Scientist: The target is a uracil-DNA glycosylase-like domain-containing protein from Psychroflexus.

Its sequence is: MIKKEEELFDEWKKKRPGFVSDGIVQLDNYLESEFKILYLLKEVNGGKNWDLRDLLKKGERKPTWDNIALWTFGINNLNKNYLWAELKELRSKEFRIEQLLKIAAINLKKESGSHTANNKIIWGYAKEDQLFLKKQIELYDPKIIVCCGTPTGDILKKFNLVEEFDKWKLSFWGVRYHVSEQNIIIISYCHPEARIDDNFKYFPLINTIREITKSLKYSLD

The starting minibinder is: MATEEERERVEFRLHEAYRDIEFYIYIFDPGGGEPSDEDEEELEELQKEANRLQEKYDELEKEE

Backbone model:
């Protein structure tokens, strides 16, 4: 995996001189997790020629990564119901590092932008880089993909980054999703920094994944 | 019984409240639409009601 990723990034960097690396934060933790979770985002804010994975290992507090850490925890604990107050008490630097070491995080645009992404630019980068993005996702072999913020899910679907499919399904909680032929759960979701209280970004996601995983178990019986 | 019927009704209303909020997630997503003052006010009220229902649901679940 590491050598193939290095080869992929070396070719990608020829096309993108300001390339910002991303991917699996910590390989052993990702492979040991019950769910290989990949978060698909738009771009990083600022900088050139650095590595998002190094930032995530440090556990610096940012709203995006605070929420992704909680989402990761919830996905790995689907059999338990938590009150929001209990979830808030888990938040700490140590908790963020623990949870973020388990994930893959990739951006559609491998060069930095401003705080607010320009969606037309994101679409353009994804179109040009779609073969690289397909290879990166395939290499990581995720079980769950959470597309974080418009238009990440639409881009994943438009360019068949996982597989071709026509329509998003709608969970009982109102969340758009697709289950691939290989049972990859793909969620088209909000950005972690959407201007809505964090509990309303946490529970619909976790409950949707719980709903899907229960449905898959019943279909296998 | 009325307690079981009350629990089911609160659960249904809670799911509806979360679903209504999910509609607004697209508008309030960074890089999405531009919310109006009316959108912000309605989302605030939806969140208040959803939080009230969540507390009620949690109380009913603890009584088991």
């Amino acid at each position: 995996m590491i050598k193939k990723e290095e080869e992929l990034f070396d070719e990608w960097k020829k096309k993108r001189p300001g390339f910002v690396s991303d991917g699996i934060v910590q390989l052993d933790n990702y492979l040991e997790s019950e769910f290989k979770i990949l978060y698909l985002l738009k771009e990083v804010n600022g900088g050139k020629n650095w590595d998002l994975r190094d930032l995530l290992k440090k556990g610096e507090r940012k709203p995006t990564w605070d929420n992704i850490a909680l989402w990761t925890f919830g996905i790995n604990n689907l059999n338990k119901n938590y009150l929001w107050a209990e979830l808030k008490e888990l938040r700490s630097k140590e908790f963020r590092i623990e949870q973020l070491l388990k994930i893959a995080a990739i951006n559609l645009k491998k060069e930095s932008g401003s705080h607010t992404a320009n969606n037309k630019i994101i679409w353009g980068y994804a179109k040009e880089d779609q073969l690289f993005l397909k290879k990166q996702i395939e290499l990581y072999d995720p079980k769950i993909i959470v597309c974080c913020g418009t238009p990440t899910g639409d881009i994943l679907k438009k360019f068949n980054l996982v597989e071709e499919f026509d329509k998003w399904k709608l969970s009982f909680w109102g969340v758009r999703y697709h289950v691939s032929e290989q049972n990859i759960i793909i969620i088209s979701y909000c950005h972690p920094e959407a201007r809505i209280d964090d509990n309303f970004k946490y529970f619909p996601l976790i409950n949707t994944i719980r709903e899907i995983t229960k449905s898959l178990k019943y279909s296998l019986d | 019984m009325a307690t079981e019927e009350e629990r089911e009704r609160v659960e249904f209303r809670l799911h509806e409240a979360y679903r209504d909020i999910e509609f607004y997630i697209y508008i309030f997503d960074p890089g999405g639409g531009e919310p109006s003052d009316e959108d912000e006010e309605e989302l605030e009220e939806l969140q208040k009601e959803a939080n009230r229902l969540q507390e009620k649901y949690d109380e009913l679940e603890k009584e088991e």

Colleague: All structures and binding effects here are computed predictions rather than measurements.

Scientist: What does Q47K do in the binder's second helix?

Colleague: It ranks worse than the starting design. Gln47 hydrogen bonds to the backbone of target Asp197 and rests against Asp197 and Phe200. Lysine lies against the target's Ile196 and Phe200 but gives up that bond, and the binder's loop also loses contacts. Either loss could contribute.

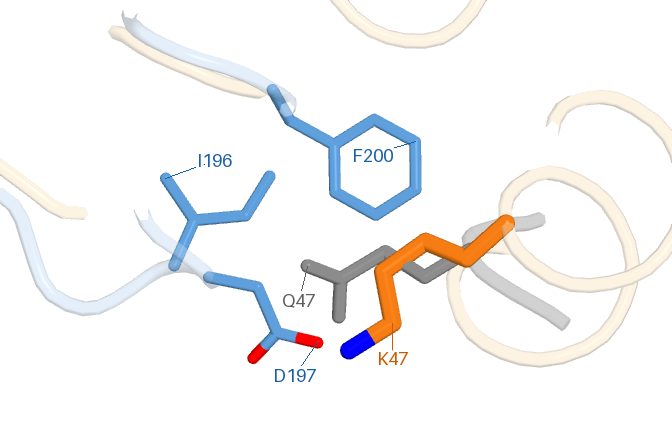
Q47K beside target Ile196, Asp197 and Phe200, with the old side chain gray, the new one orange and target residues blue. The close-ups each come from a single predicted structure, whose polar contacts are dashed; a bond that most other predictions lack is treated as absent in the text.

Scientist: And N51L, a turn along that helix?

Colleague: That swap is predicted to be damaging. Asn51 hydrogen bonds to target Asn199 and touches Phe200. Leucine's side chain cannot form such a bond, which may matter, but this variant cannot be placed reliably, so its contacts are unknown.

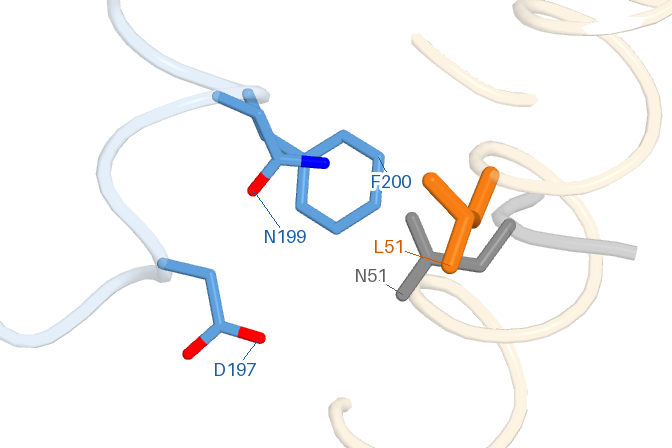
N51L with target Asp197, Asn199 and Phe200.

Scientist: How does L43F fare, earlier in the same helix?

Colleague: It ranks far worse. Leu43 sits against target Ile196, a natural pairing of aliphatic side chains. A bulkier, rigid ring may not fit there, though the variant has no dependable modelled arrangement to confirm this.

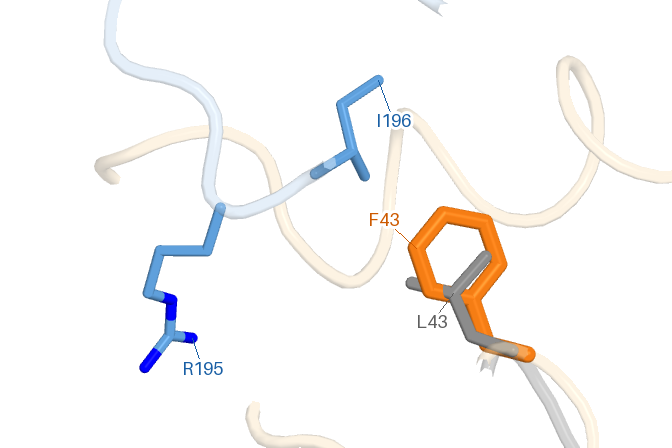
L43F with target Arg195 and Ile196.

Scientist: What about D29E, in the loop between the binder's helices?

Colleague: It is predicted to be advantageous, and this design becomes the parent sequence, on which new swaps are made. Like aspartate, glutamate hydrogen bonds to the backbone of target Thr150 and His191. It adds a bond to the Thr150 side chain and reaches Ala194, while leaving Cys190. The extra methylene plausibly positions the carboxylate better among these target loops.

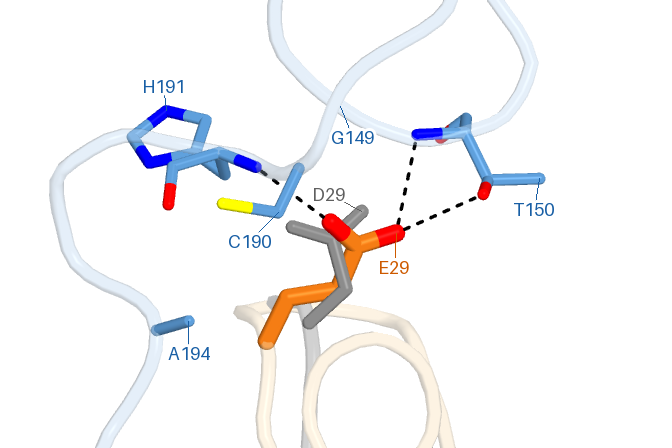
D29E with target Gly149, Thr150, Cys190, His191 and Ala194.

Scientist: What happens next door, with P30D?

Colleague: The design ranks worse than the parent sequence. Pro30 rests on target His191 and Glu193, whereas aspartate ends up near target Asp154, another negative charge. Binder Phe28 also loses its backbone hydrogen bond and packing with target Arg195. Charge repulsion and the loss of proline's stiffness are both plausible causes.

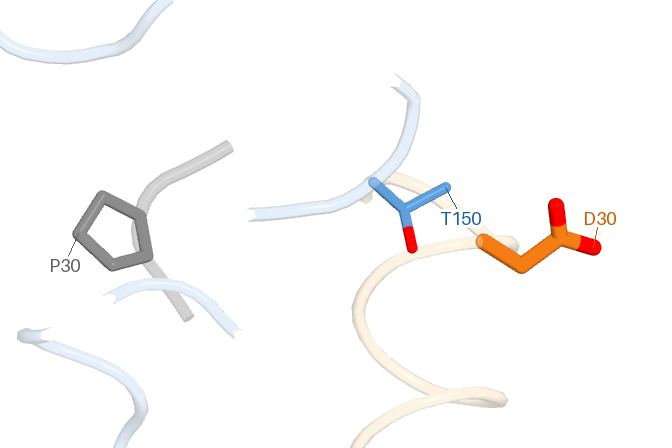
P30D near target Thr150, with the old binder superimposed on the new pose.

Scientist: In the first helix, how does H15Q turn out?

Colleague: It ranks far better, and joins D29E in the parent sequence. Glutamine lies against target Phe172 and Trp173, just as histidine does. The differences appear elsewhere: binder Glu11 and Leu14 now meet target Trp173, and binder Gln54 meets target Phe203, although binder Gln47 stops packing against target Asp197. A slimmer, flexible side chain may let the helices settle against these aromatic rings.

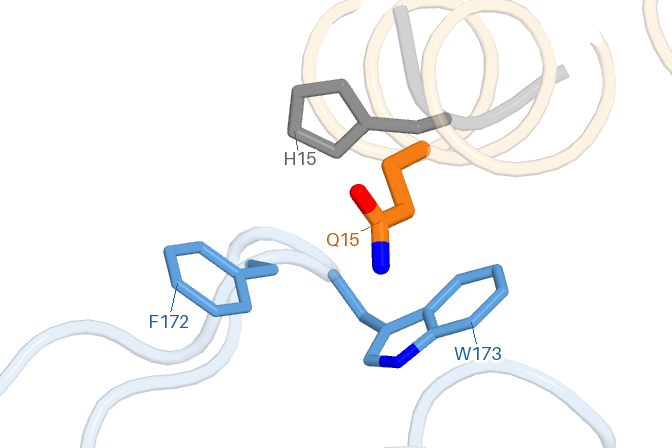
H15Q with target Phe172 and Trp173.

Scientist: Back in the loop, what comes of G31P?

Colleague: It is predicted to be damaging. Gly31 only grazes target Thr116. Proline gains contact with target Ala117, but binder Gln54 parts from target Phe203 and binder Glu61 loses its hydrogen bond to target Asn81. Restricting the backbone here may shift the second helix.

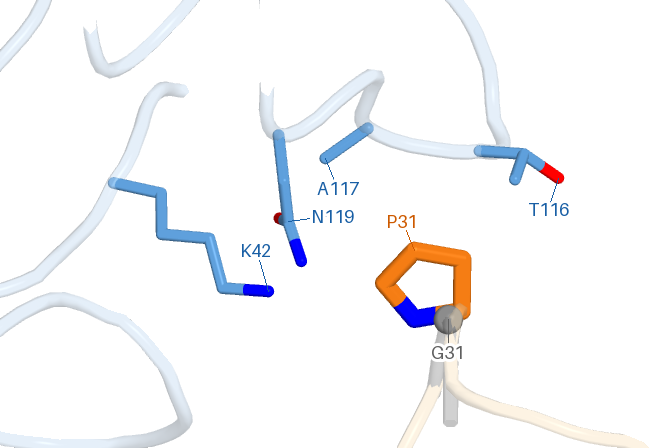
G31P with target Lys42, Thr116, Ala117 and Asn119.

Scientist: And an aromatic ring at binder position 15, Q15F?

Colleague: That trial ranks far worse. Phenylalanine still touches target Phe172 and Trp173, but binder Glu11, Leu14 and Gln54 lose the contacts that came with glutamine, and new contacts elsewhere do not compensate. As with histidine, a ring may keep the surrounding surface from closing onto the target.

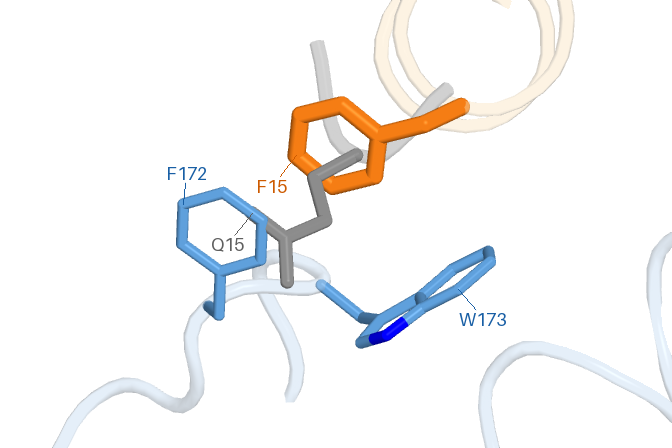
Q15F with target Phe172 and Trp173.

Scientist: What does Y26F do, late in the first helix?

Colleague: It is predicted to be tolerated, with no clear gain, so the parent sequence stays. Tyr26 only brushes target Thr150, Ser188, Tyr189 and Cys190, and phenylalanine skims Thr150 and Tyr189. The hydroxyl appears to contribute little.

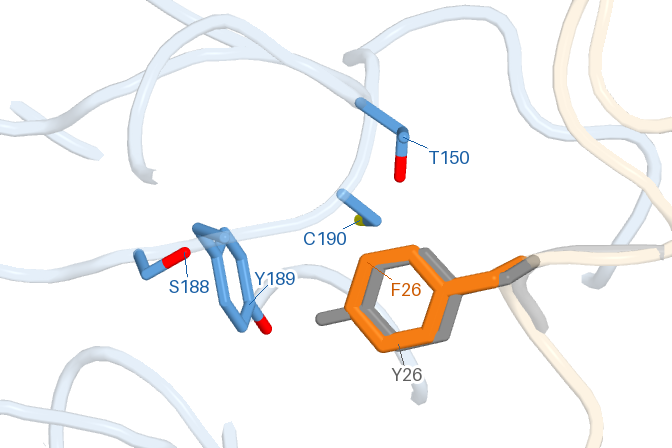
Y26F with target Thr150, Ser188, Tyr189 and Cys190.

Scientist: And T3I, near the binder's amino terminus?

Colleague: The ranking is essentially unchanged, and the swap is not kept. Neither threonine nor isoleucine has a lasting contact with the target, so the added hydrophobic surface presumably finds no partner.

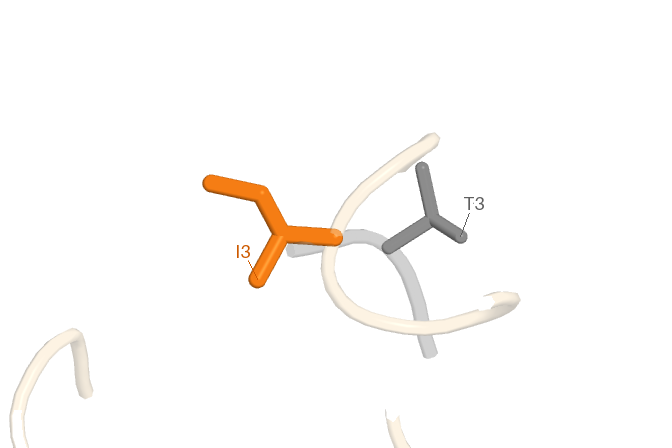
T3I, with no target residue near enough to draw.

Scientist: How about E11Y, in the first helix?

Colleague: It ranks about the same, so Glu11 remains. Both side chains lean on target Trp173, which suggests that this contact needs no particular charge. With tyrosine, binder Arg19 also reaches that tryptophan, while binder Gln15, Gln54 and Glu61 lose contacts.

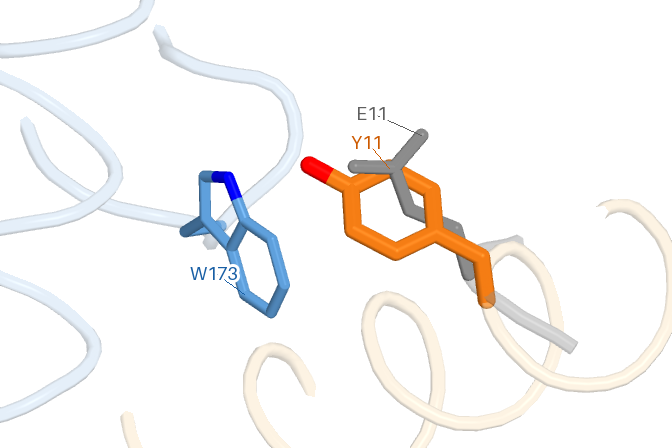
E11Y with target Trp173.

Scientist: What is the effect of Y18L, in the middle of that helix?

Colleague: It is predicted to be severely damaging. Tyr18 spans a hydrophobic patch formed by target Trp173, Phe200, Phe203 and Pro204. Leucine no longer reaches Phe203, and the bond from binder Glu61 to target Asn81 disappears. The patch seems to need the breadth of a ring as well as hydrophobicity.

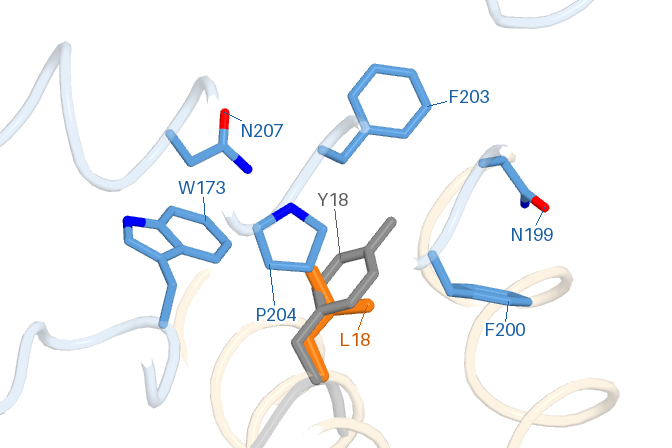
Y18L with target Trp173, Asn199, Phe200, Phe203, Pro204 and Asn207.

Scientist: What about Q15N, the same amide on a shorter side chain?

Colleague: It ranks far worse. Asparagine keeps contact with target Phe172 and Trp173 and even adds a hydrogen bond to the Phe172 backbone, while binder Arg19 comes away from target Gly174. These contacts do not explain so large a drop. Since histidine and phenylalanine also trail glutamine, its particular length and flexibility may be what counts.

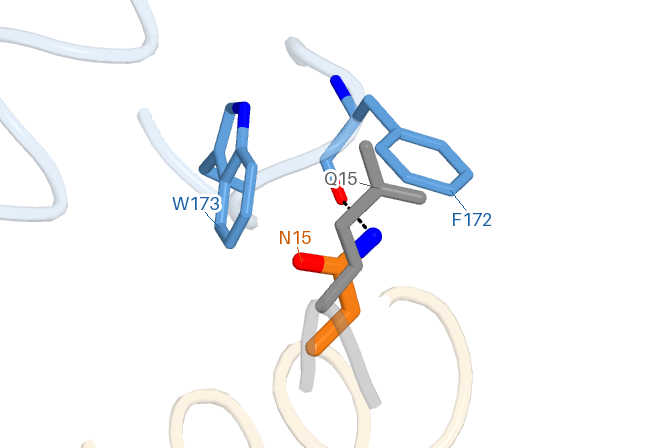
Q15N with target Phe172 and Trp173.

Scientist: Further along the first helix, how does I21Y do?

Colleague: The prediction is that it is strongly damaging. Ile21 rests on target Phe200, and tyrosine extends to target Tyr189 as well. Binder Glu22 gains a salt bridge to target Arg176, but binder Arg19 and Glu29 lose their hydrogen bonds to the target backbone at Phe172 and His191, respectively. The larger side chain probably pushes the binder out of register.

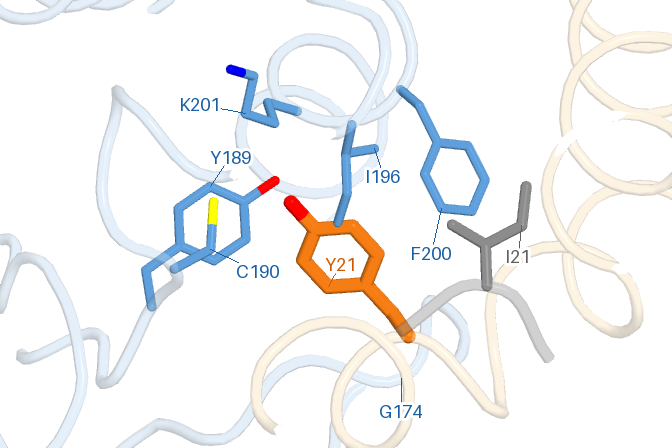
I21Y with target Gly174, Tyr189, Cys190, Ile196, Phe200 and Lys201.

Scientist: And E29M, in the loop?

Colleague: This one ranks far worse. Methionine has similar reach but no carboxylate, so the hydrogen bonds to target Thr150 and His191 vanish, and it lies against target Arg195 instead. Binder Phe28 loses its hold on that arginine, and binder Pro30 leaves target His191. Together with the aspartate result, this suggests that the position needs both length and good hydrogen bond acceptors.

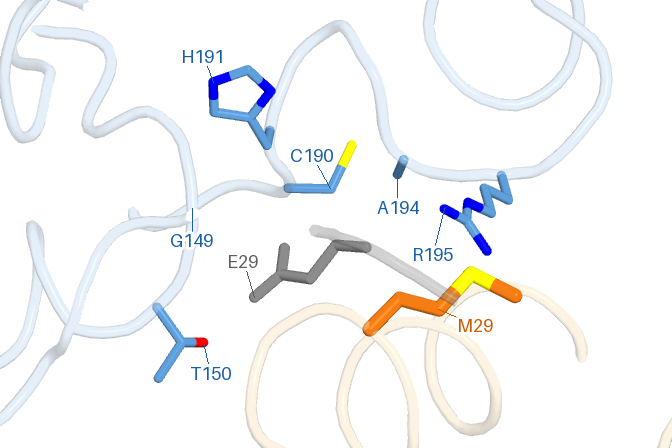
E29M with target Gly149, Thr150, Cys190, His191, Ala194 and Arg195.

Scientist: Returning to the second helix, what does Q47M give?

Colleague: It is predicted to be tolerated, ranking about level, and is not carried forward. Methionine forfeits the hydrogen bond to the backbone of target Asp197 but nestles against Ile196, Asp197 and Phe200. Nonpolar contact may make up for the bond. Its loss alone is therefore unlikely to explain Q47K, where a charge beside hydrophobic residues may also cost something, although that trial uses an earlier parent sequence.

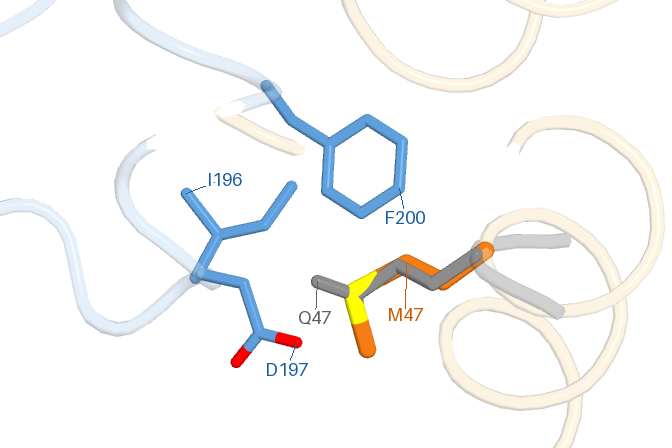
Q47M with target Ile196, Asp197 and Phe200.

Scientist: What about E61D, near the binder's carboxyl terminus?

Colleague: The ranking hardly moves, and Glu61 stays. Either acid hydrogen bonds to target Asn81, so length seems unimportant at this edge of the interface.

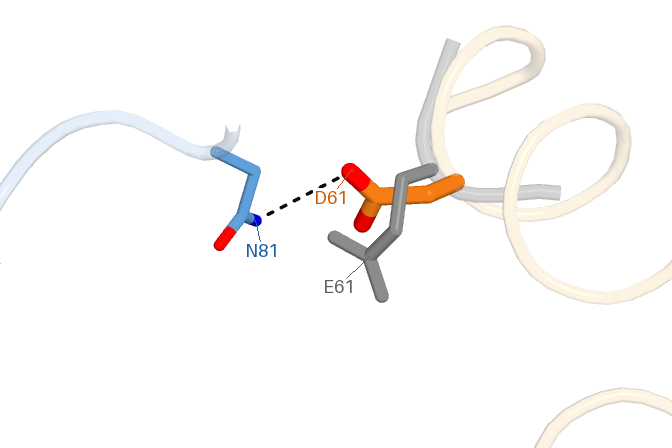
E61D with target Asn81.

Scientist: And E8D, early in the first helix?

Colleague: It comes out roughly even with the parent sequence and is not adopted. The charge is preserved, and neither side chain engages the target consistently.

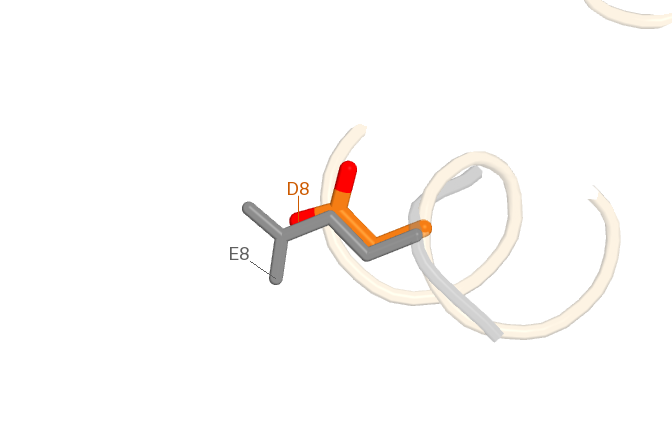
E8D, with no target residue near enough to draw.

Scientist: Which design ranks best overall?

Colleague: The one carrying H15Q/D29E. It ranks far better than the starting design, and its interface is predicted with confidence.

Its sequence is: MATEEERERVEFRLQEAYRDIEFYIYIFEPGGGEPSDEDEEELEELQKEANRLQEKYDELEKEE

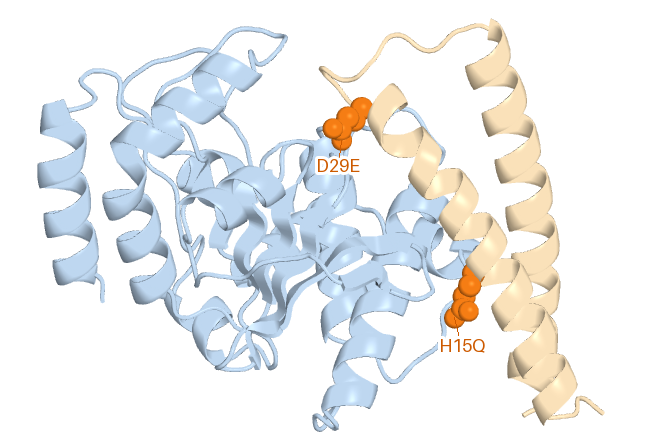
The whole final complex, with the target pale blue, the binder pale orange and the side chains changed by H15Q/D29E as orange spheres.

Scientist: So what does this target want from a binder?

Colleague: The predictions favor a close fit to the target's hydrophobic surface, with glutamine at binder position 15 against target Phe172 and Trp173, and a broad ring, binder Tyr18, across target Trp173, Phe200, Phe203 and Pro204. Alongside these they favor aliphatic side chains, binder Ile21 on target Phe200 and binder Leu43 on target Ile196.

For polar contacts, they favor glutamate at binder position 29, reaching target Thr150 and His191, followed by Pro30 and Gly31 in the binder's loop. They also prefer asparagine to leucine at binder position 51, opposite target Asn199. Binder position 47 accepts glutamine or methionine, and positions 3, 8, 11, 26 and 61 tolerate the swaps tried.

In the binder, the predictions argue against aromatic bulk at 15, 21 or 43, smaller side chains at 15 or 18, methionine in place of the acid at 29, aspartate at 30, proline at 31 and lysine at 47.